# Binding a helix, loop and strand surface of a plasmid stabilization protein

The surface covered by the binder runs from the end of a target helix, along an exposed loop, and onto a neighboring strand. It offers hydrophobic side chains, polar backbone groups and scattered charges. The target is a plasmid stabilization protein from the Parcubacteria group, and the binder is a 66-residue minibinder with three helices.

Target sequence: MHRKLLFLHLSENDAREIAAYIADDNPTAAQRFRAAFGETTELLLRMPHIGSLRVSGKLALEDIRVVPVKDFERYFIFYRPIDEDIEIVRVLHGARDYASPF

Starting binder sequence: DMQKEFDEVWKKIKAAKKAGDEKKALEFILESGKLAKKYAKDFPAGSYEARLLLQGYKDALKAAAQ

Folding the sequences together gives this model.
């Protein structure tokens, strides 16, 4: 059975906005970010529980895990393993408090 | 085969949590951490993958200590 990436609408916008932000200064780095993001999500498909578990205090936020984006480690992927799939919840800069937006 | 071993341990963790068996859940979380430490050796030291796996081991030890 193949695992699938399921992007929540906010997470697609998150990744697009980050790539655009990087591209304002360095279009080549933005392309590298997209590739690194893809490599990171491929790792999640192979090892869904590799990311650190985040405890937010709410049941609805249980099982949210976090990994840094490979090579762009100030950016973090928040995701949830659901049955056989990986749900990408948000992609955020690491300087923010992430418990509230969920 | 690494993927299969992790999947099996995580099924045990989910089942223990669903049953309310906190002691068993912590035991299986520790098992997952030991597995992560084992597989970290398959990657270059300091690599992205090795660091994530070793962090998983560290997290499991913290959980078991409580």
């Amino acid at each position: 059975m193949h695992r699938k990436l399921l992007f929540l609408h906010l997470s697609e916008n998150d990744a697009r906005e980050i790539a655009a932000y990087i591209a304002d200064d360095n279009p080549t780095a933005a392309q590298r970010f997209r590739a690194a993001f893809g490599e990171t999500t491929e790792l999640l498909l192979r090892m869904p529980h590799i990311g650190s578990l985040r405890v937010s205090g709410k049941l609805a936020l249980e099982d949210i895990r976090v990994v840094p984006v490979k090579d762009f480690e100030r950016y973090f992927i928040f995701y949830r393993p659901i049955d056989e799939d990986i749900e990408i919840v948000r992609v955020l800069h690491g300087a923010r408090d992430y418990a509230s937006p969920f | 085969d690494m993927q299969k071993e992790f999947d099996e341990v995580w099924k045990k963790i989910k089942a223990a949590k669903k049953a309310g068996d906190e002691k068993k859940a912590l035991e299986f979380i520790l098992e997952s951490g030991k597995l992560a430490k084992k597989y970290a050796k398959d990657f270059p030291a300091g690599s992205y993958e090795a660091r994530l796996l070793l962090q998983g081991y560290k997290d499991a030890l913290k959980a078991a200590a409580q």

All structures here are predictions, and every effect on binding is computed from them rather than measured. Each round mutates the baseline, the best binder found so far, and is compared with it.

## The first helix and the edges of the site

Round 1 mutates binder Trp10 to Tyr, in the first helix, where the indole rests against target His49. Predicted affinity increases, and Tyr10 enters the baseline. The smaller ring still meets His49, while binder Glu49 loses its contact with target Leu43. These contacts do not explain the gain.

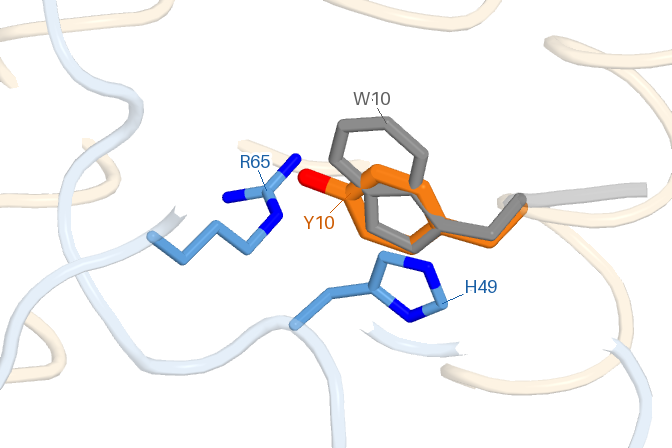
Trp10 to Tyr beside target His49 and Arg65, with the old side chain gray, the new one orange and target residues blue. Only one of the repeated predictions is pictured each time, with dashes for its possible hydrogen bonds; the text counts only contacts that most of the models share.

Binder Gln3, near the start of that helix, lies against target Arg46, and round 2 changes Gln3 to Ile. The mutation is predicted to weaken binding and is dropped. Isoleucine touches the same arginine, but a purely hydrophobic side chain may be a poorer neighbor for this charged residue.

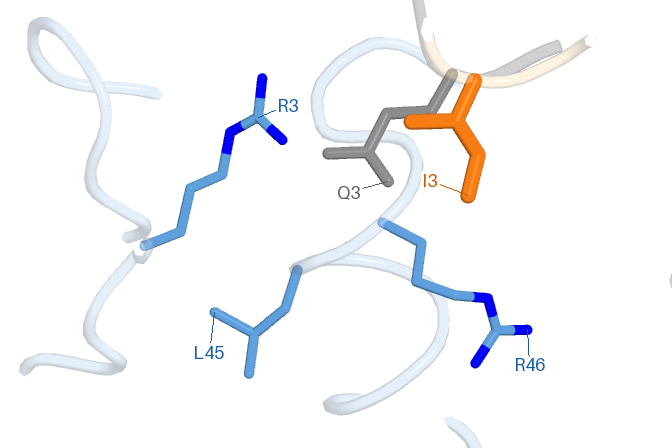
Gln3 to Ile, with target Arg3, Leu45 and Arg46.

Round 3 mutates Asp59 to Arg in the binder's third helix, replacing a hydrogen-bond partner of target Ser52. Predicted affinity is lower, so Asp59 stays. Arginine lies against Ser52, still hydrogen-bonds to it and also reaches the backbone of target Ile50. The cost of ordering a long, flexible side chain may outweigh the added contacts.

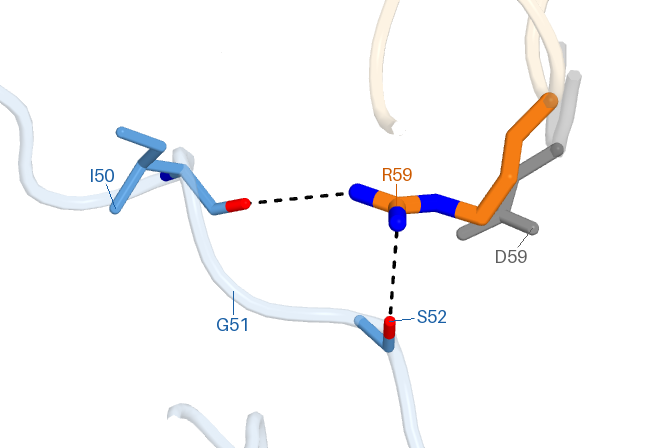
Asp59 to Arg, with target Ile50, Gly51 and Ser52.

Round 4 pairs Gln3 to Glu, at the contact with target Arg46, with Lys18 to Asp, at a first-helix position that has no persistent partner on the target. Predicted affinity is essentially unchanged, and neither is kept. Glu3 forms a salt bridge with Arg46, while Asp18 remains unengaged. An exposed ion pair may gain little over separate hydration of its charges.

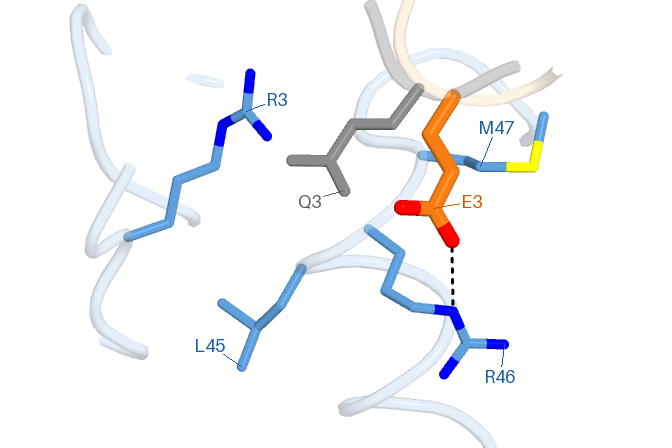
Gln3 to Glu, with target Arg3, Leu45, Arg46 and Met47.

## Contacts around the target's hydrophobic patch

Round 5 combines Tyr10 to Ser with Leu53 to Arg. The tyrosine touches target His49, and the third-helix leucine lies against target Met47 and Ile50. The pair is expected to reduce affinity sharply and is discarded. The binder moves, Ser10 hydrogen-bonds to His49, and Arg53 retains Ile50 but not Met47. Losing a ring and placing a charge among hydrophobic groups could each contribute.

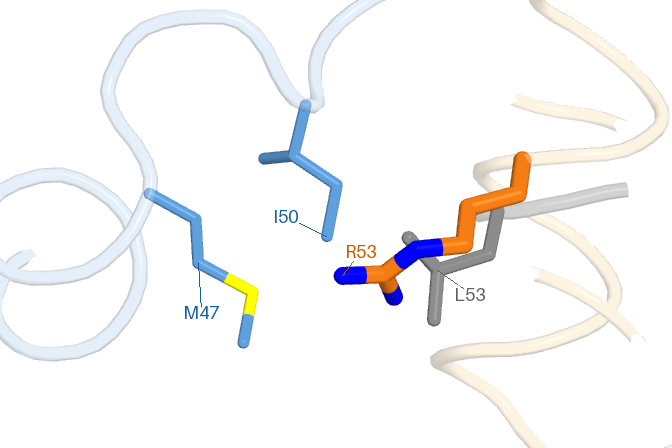
Leu53 to Arg, with target Met47 and Ile50.

Binder Tyr48, early in the third helix, contacts target Leu43, Pro68 and Lys70 and hydrogen-bonds to the Pro68 backbone. Round 6 mutates Tyr48 to Leu. The calculation strongly disfavors this, and Tyr48 remains. No reliable binding arrangement emerges, so the new contacts cannot be described. Leucine lacks both the flat ring and the hydroxyl, which suggests that hydrophobicity alone is insufficient here.

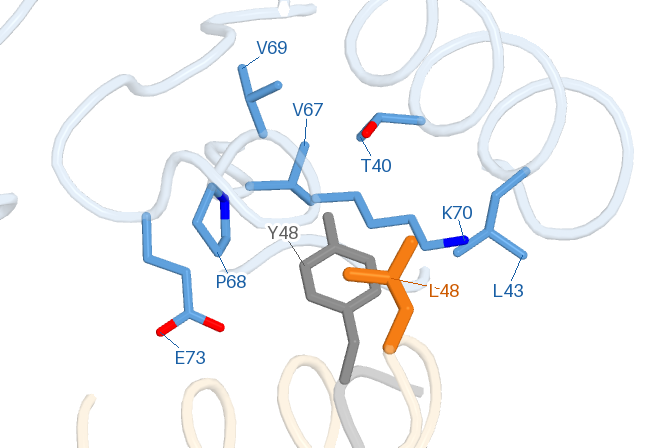
Tyr48 to Leu, with target residues including Leu43, Pro68 and Lys70.

In round 7, Asp7 to Glu accompanies Leu52 to Tyr. The first-helix aspartate forms a salt bridge with target Arg3, and the third-helix leucine sits against target Ile50 and Pro68. Predicted affinity decreases steeply, leaving the baseline intact. In a displaced binder, Glu7 touches target His49, while Tyr52 adds target Leu43, Val67 and a hydrogen bond to the Pro68 backbone. The ring may be too bulky for the original fit, although its effect is not isolated.

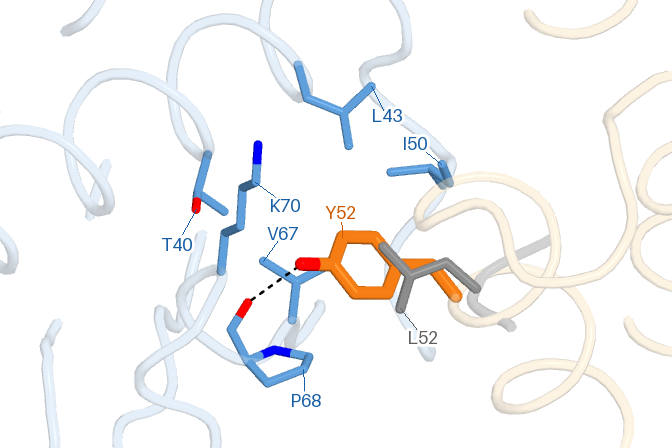
Leu52 to Tyr, with target residues including Leu43, Ile50, Val67 and Pro68.

Round 8 mutates Arg51 to Val and Leu52 to Ile, neighbors that respectively form a salt bridge with target Glu73 and touch target Ile50 and Pro68. Predicted affinity is much lower, and both are set aside. The binder repositions, with Val51 out of contact and Ile52 reaching target Val67 as well as the earlier partners. The lost ion pair is one plausible cause, and the weaker helix preference of β-branched residues is another.

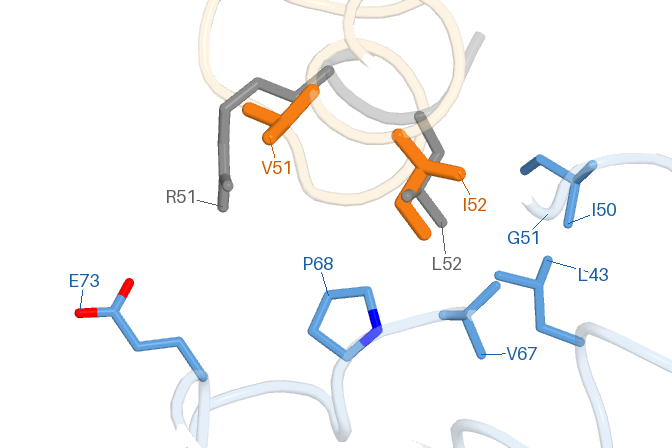
Arg51 to Val and Leu52 to Ile, with target residues including Ile50, Val67, Pro68 and Glu73.

Round 9 mutates Tyr48 to Gln, replacing the ring that lies among target Leu43, Pro68 and Lys70. This is predicted to weaken binding greatly and is not retained. Glutamine keeps Leu43 and Lys70 and hydrogen-bonds to target Thr40, but it loses Pro68, and the binder shifts. Together with the leucine variant, this suggests that the site needs both tyrosine's ring and its reach to the backbone.

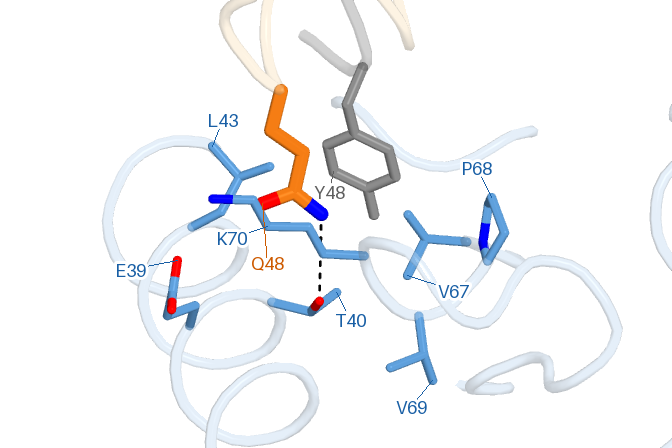
Tyr48 to Gln, with target residues including Thr40, Leu43, Pro68 and Lys70.

## The middle of the third helix and the target loop

Binder Gly56 has no side chain and makes no lasting contact with the target. Round 10 mutates Gly56 to Asn. The change is expected to enhance affinity and joins the baseline. Asn56 hydrogen-bonds to the backbone of target His49, Ile50 and Gly51 and rests against Ser52. Its short amide can both donate and accept hydrogen bonds, which probably suits this exposed backbone. The binder also resettles: its first helix gives up contacts with target Arg3 and Arg46, and binder Asp7 and Tyr10 hydrogen-bond to target His49 and Asp63, respectively.

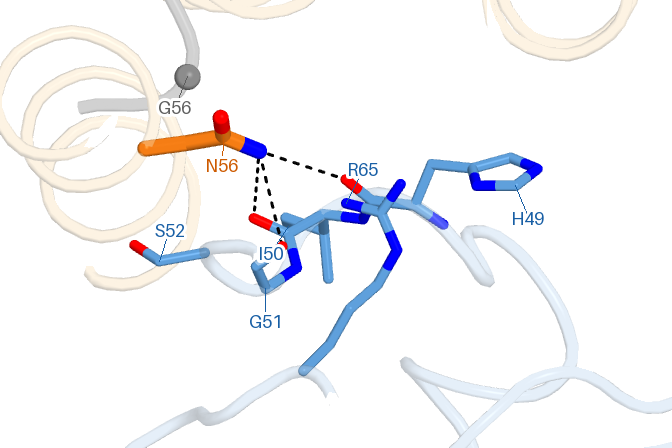
Gly56 to Asn, with target His49, Ile50, Gly51, Ser52 and Arg65.

Round 11 changes the adjacent Gln55 to Trp, at a position that touches target Arg96. Predicted affinity decreases markedly, so Gln55 stays. The indole meets target Ser52, Val66, Pro68, Pro101 and Phe102, while binder Tyr10 loses its hydrogen bond to target Asp63. Despite its broad contact, the large ring may disturb the fit elsewhere.

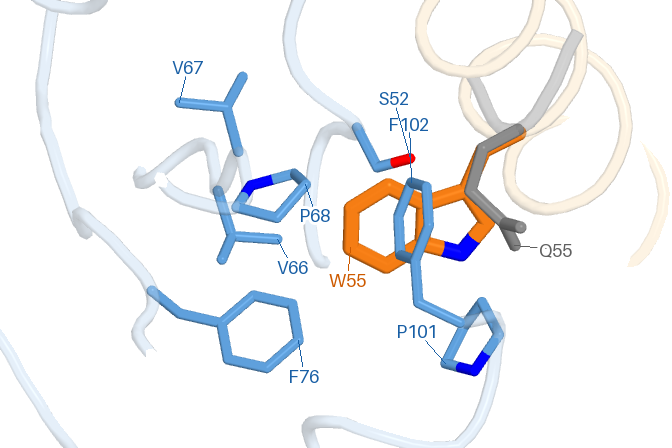
Gln55 to Trp, with target residues including Ser52, Val66, Pro68, Pro101 and Phe102.

Round 12 joins Lys17 to Tyr with Asn56 to Leu. The first-helix lysine forms a salt bridge with target Asp63, touches Leu61 and hydrogen-bonds to the Ala60 backbone, while the asparagine bonds to the target loop. The pair is strongly disfavored by the calculation and is dropped. Tyr17 finds no regular partner, and Leu56 only touches target Ile50. Both sites lose polar interactions, so either could account for the decline.

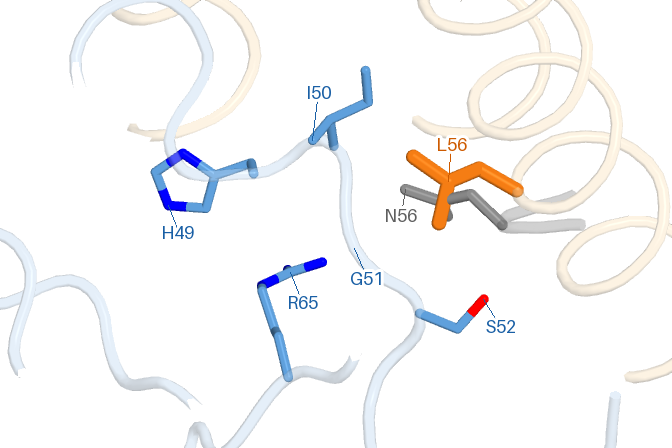
Asn56 to Leu, with target His49, Ile50, Gly51, Ser52 and Arg65.

Round 13 mutates Glu49 to Phe, where the binder lies against target Leu43 and Ile50, and Asn56 to Arg, at the loop hydrogen bonds. Predicted affinity is far lower, and the baseline stands. The binder shifts, and Phe49 adds a contact with target Met47. Arg56 touches target Ile50, keeps only the backbone bond to Gly51 and approaches target Arg65. Charge repulsion and lost hydrogen bonds are likely costs, though the phenylalanine may contribute too.

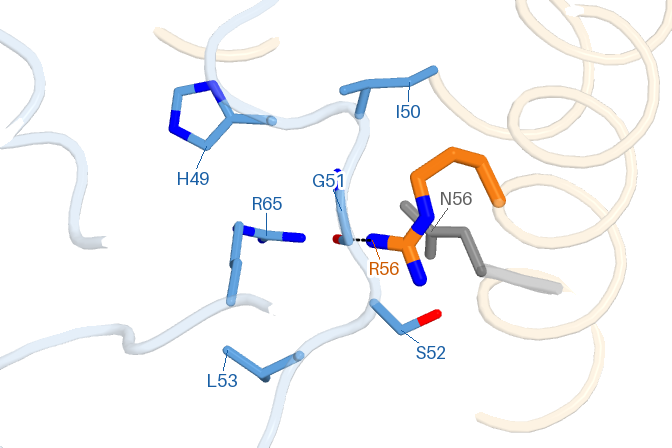
Asn56 to Arg, with target residues including Ile50, Gly51 and Arg65.

## The rim and center of the loop contact

Near the end of the third helix, binder Ala63 touches target Val55. Round 14 mutates Ala63 to Met. Predicted affinity stays about the same, and alanine is retained. Methionine meets the same valine and nothing new, so its extra length probably buries little surface.

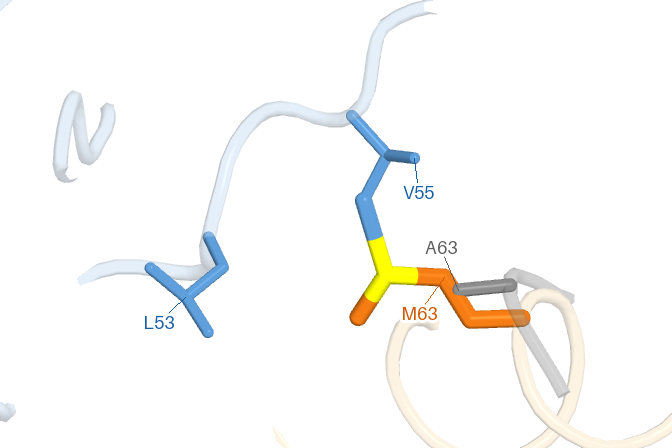
Ala63 to Met, with target Leu53 and Val55.

Round 15 combines Tyr10 to Trp with Glu22 to Thr. The tyrosine touches target His49 and hydrogen-bonds to Asp63, whereas the second-helix glutamate does not engage the target. The pair is predicted to strengthen binding, and both enter the baseline. Trp10 loses the hydrogen bond but spans target His49, Leu53 and Asp63, while Thr22 remains out of contact. Since tyrosine was favored in round 1, the broader ring may suit only the orientation adopted with Asn56. An indirect contribution from Thr22 cannot be excluded.

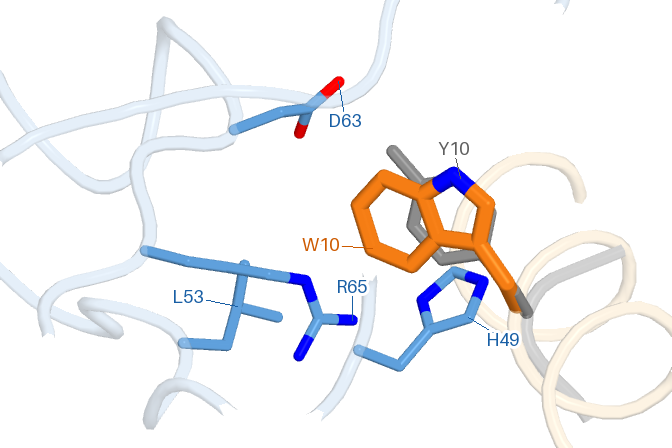
Tyr10 to Trp, with target His49, Leu53, Asp63 and Arg65.

Round 16 mutates Asn56 to Gly, removing the amide that bonds to the backbone of target His49, Ile50 and Gly51. Predicted affinity decreases sharply, so Asn56 is kept. Glycine holds no contact, the first helix returns toward target Arg3 and Arg46, and binder Trp10 loses target Leu53 and Asp63. This single mutation supports the inference that Asn56 both grips the loop and sets the binder's orientation.

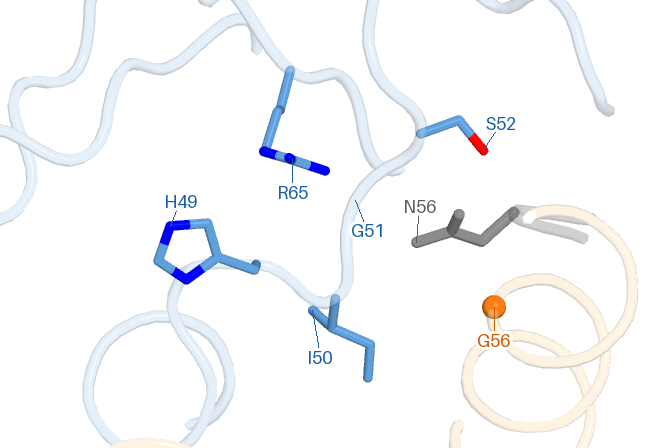
Asn56 to Gly, with target His49, Ile50, Gly51, Ser52 and Arg65.

## What the target asks of a binder

The best design comes from round 15 and differs from the start by Glu22 to Thr and Gly56 to Asn. Its predicted affinity is much higher, and its interface is modelled with confidence.

Final binder sequence: DMQKEFDEVWKKIKAAKKAGDTKKALEFILESGKLAKKYAKDFPAGSYEARLLLQNYKDALKAAAQ

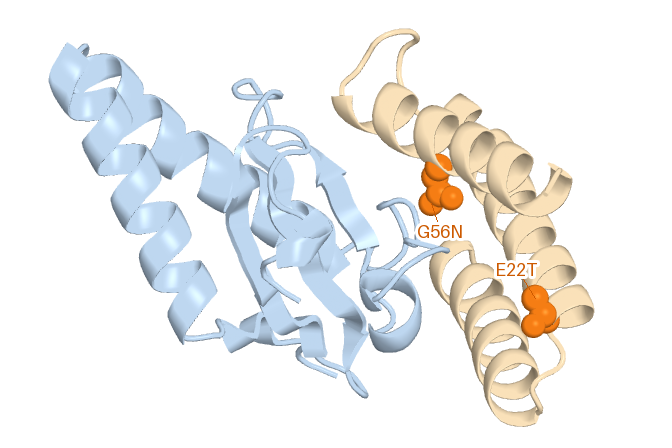
The final complex, with the target pale blue, the binder pale orange and side chains that differ from the start as orange spheres.

The predictions most clearly favor tyrosine at binder position 48, between target Leu43 and Lys70 and bonded to the Pro68 backbone, and asparagine at 56, matched to the loop backbone. They also appear to favor leucines at 52 and 53 over the patch formed by target Met47, Ile50, Val67 and Pro68, with binder Arg51 and Lys17 opposite target Glu73 and Asp63. Those four positions were changed only in paired mutations, so the evidence is weaker. Position 10 seems to need an aromatic ring against target His49, with the preferred size depending on context, and position 59 favors aspartate over arginine beside target Ser52.

The calculations argue against tryptophan at binder position 55, isoleucine at 3 and, less certainly, positive charge at 53 or 56. Added contacts alone do not raise predicted affinity on this surface, which favors side chains whose length and polarity match the groups they face.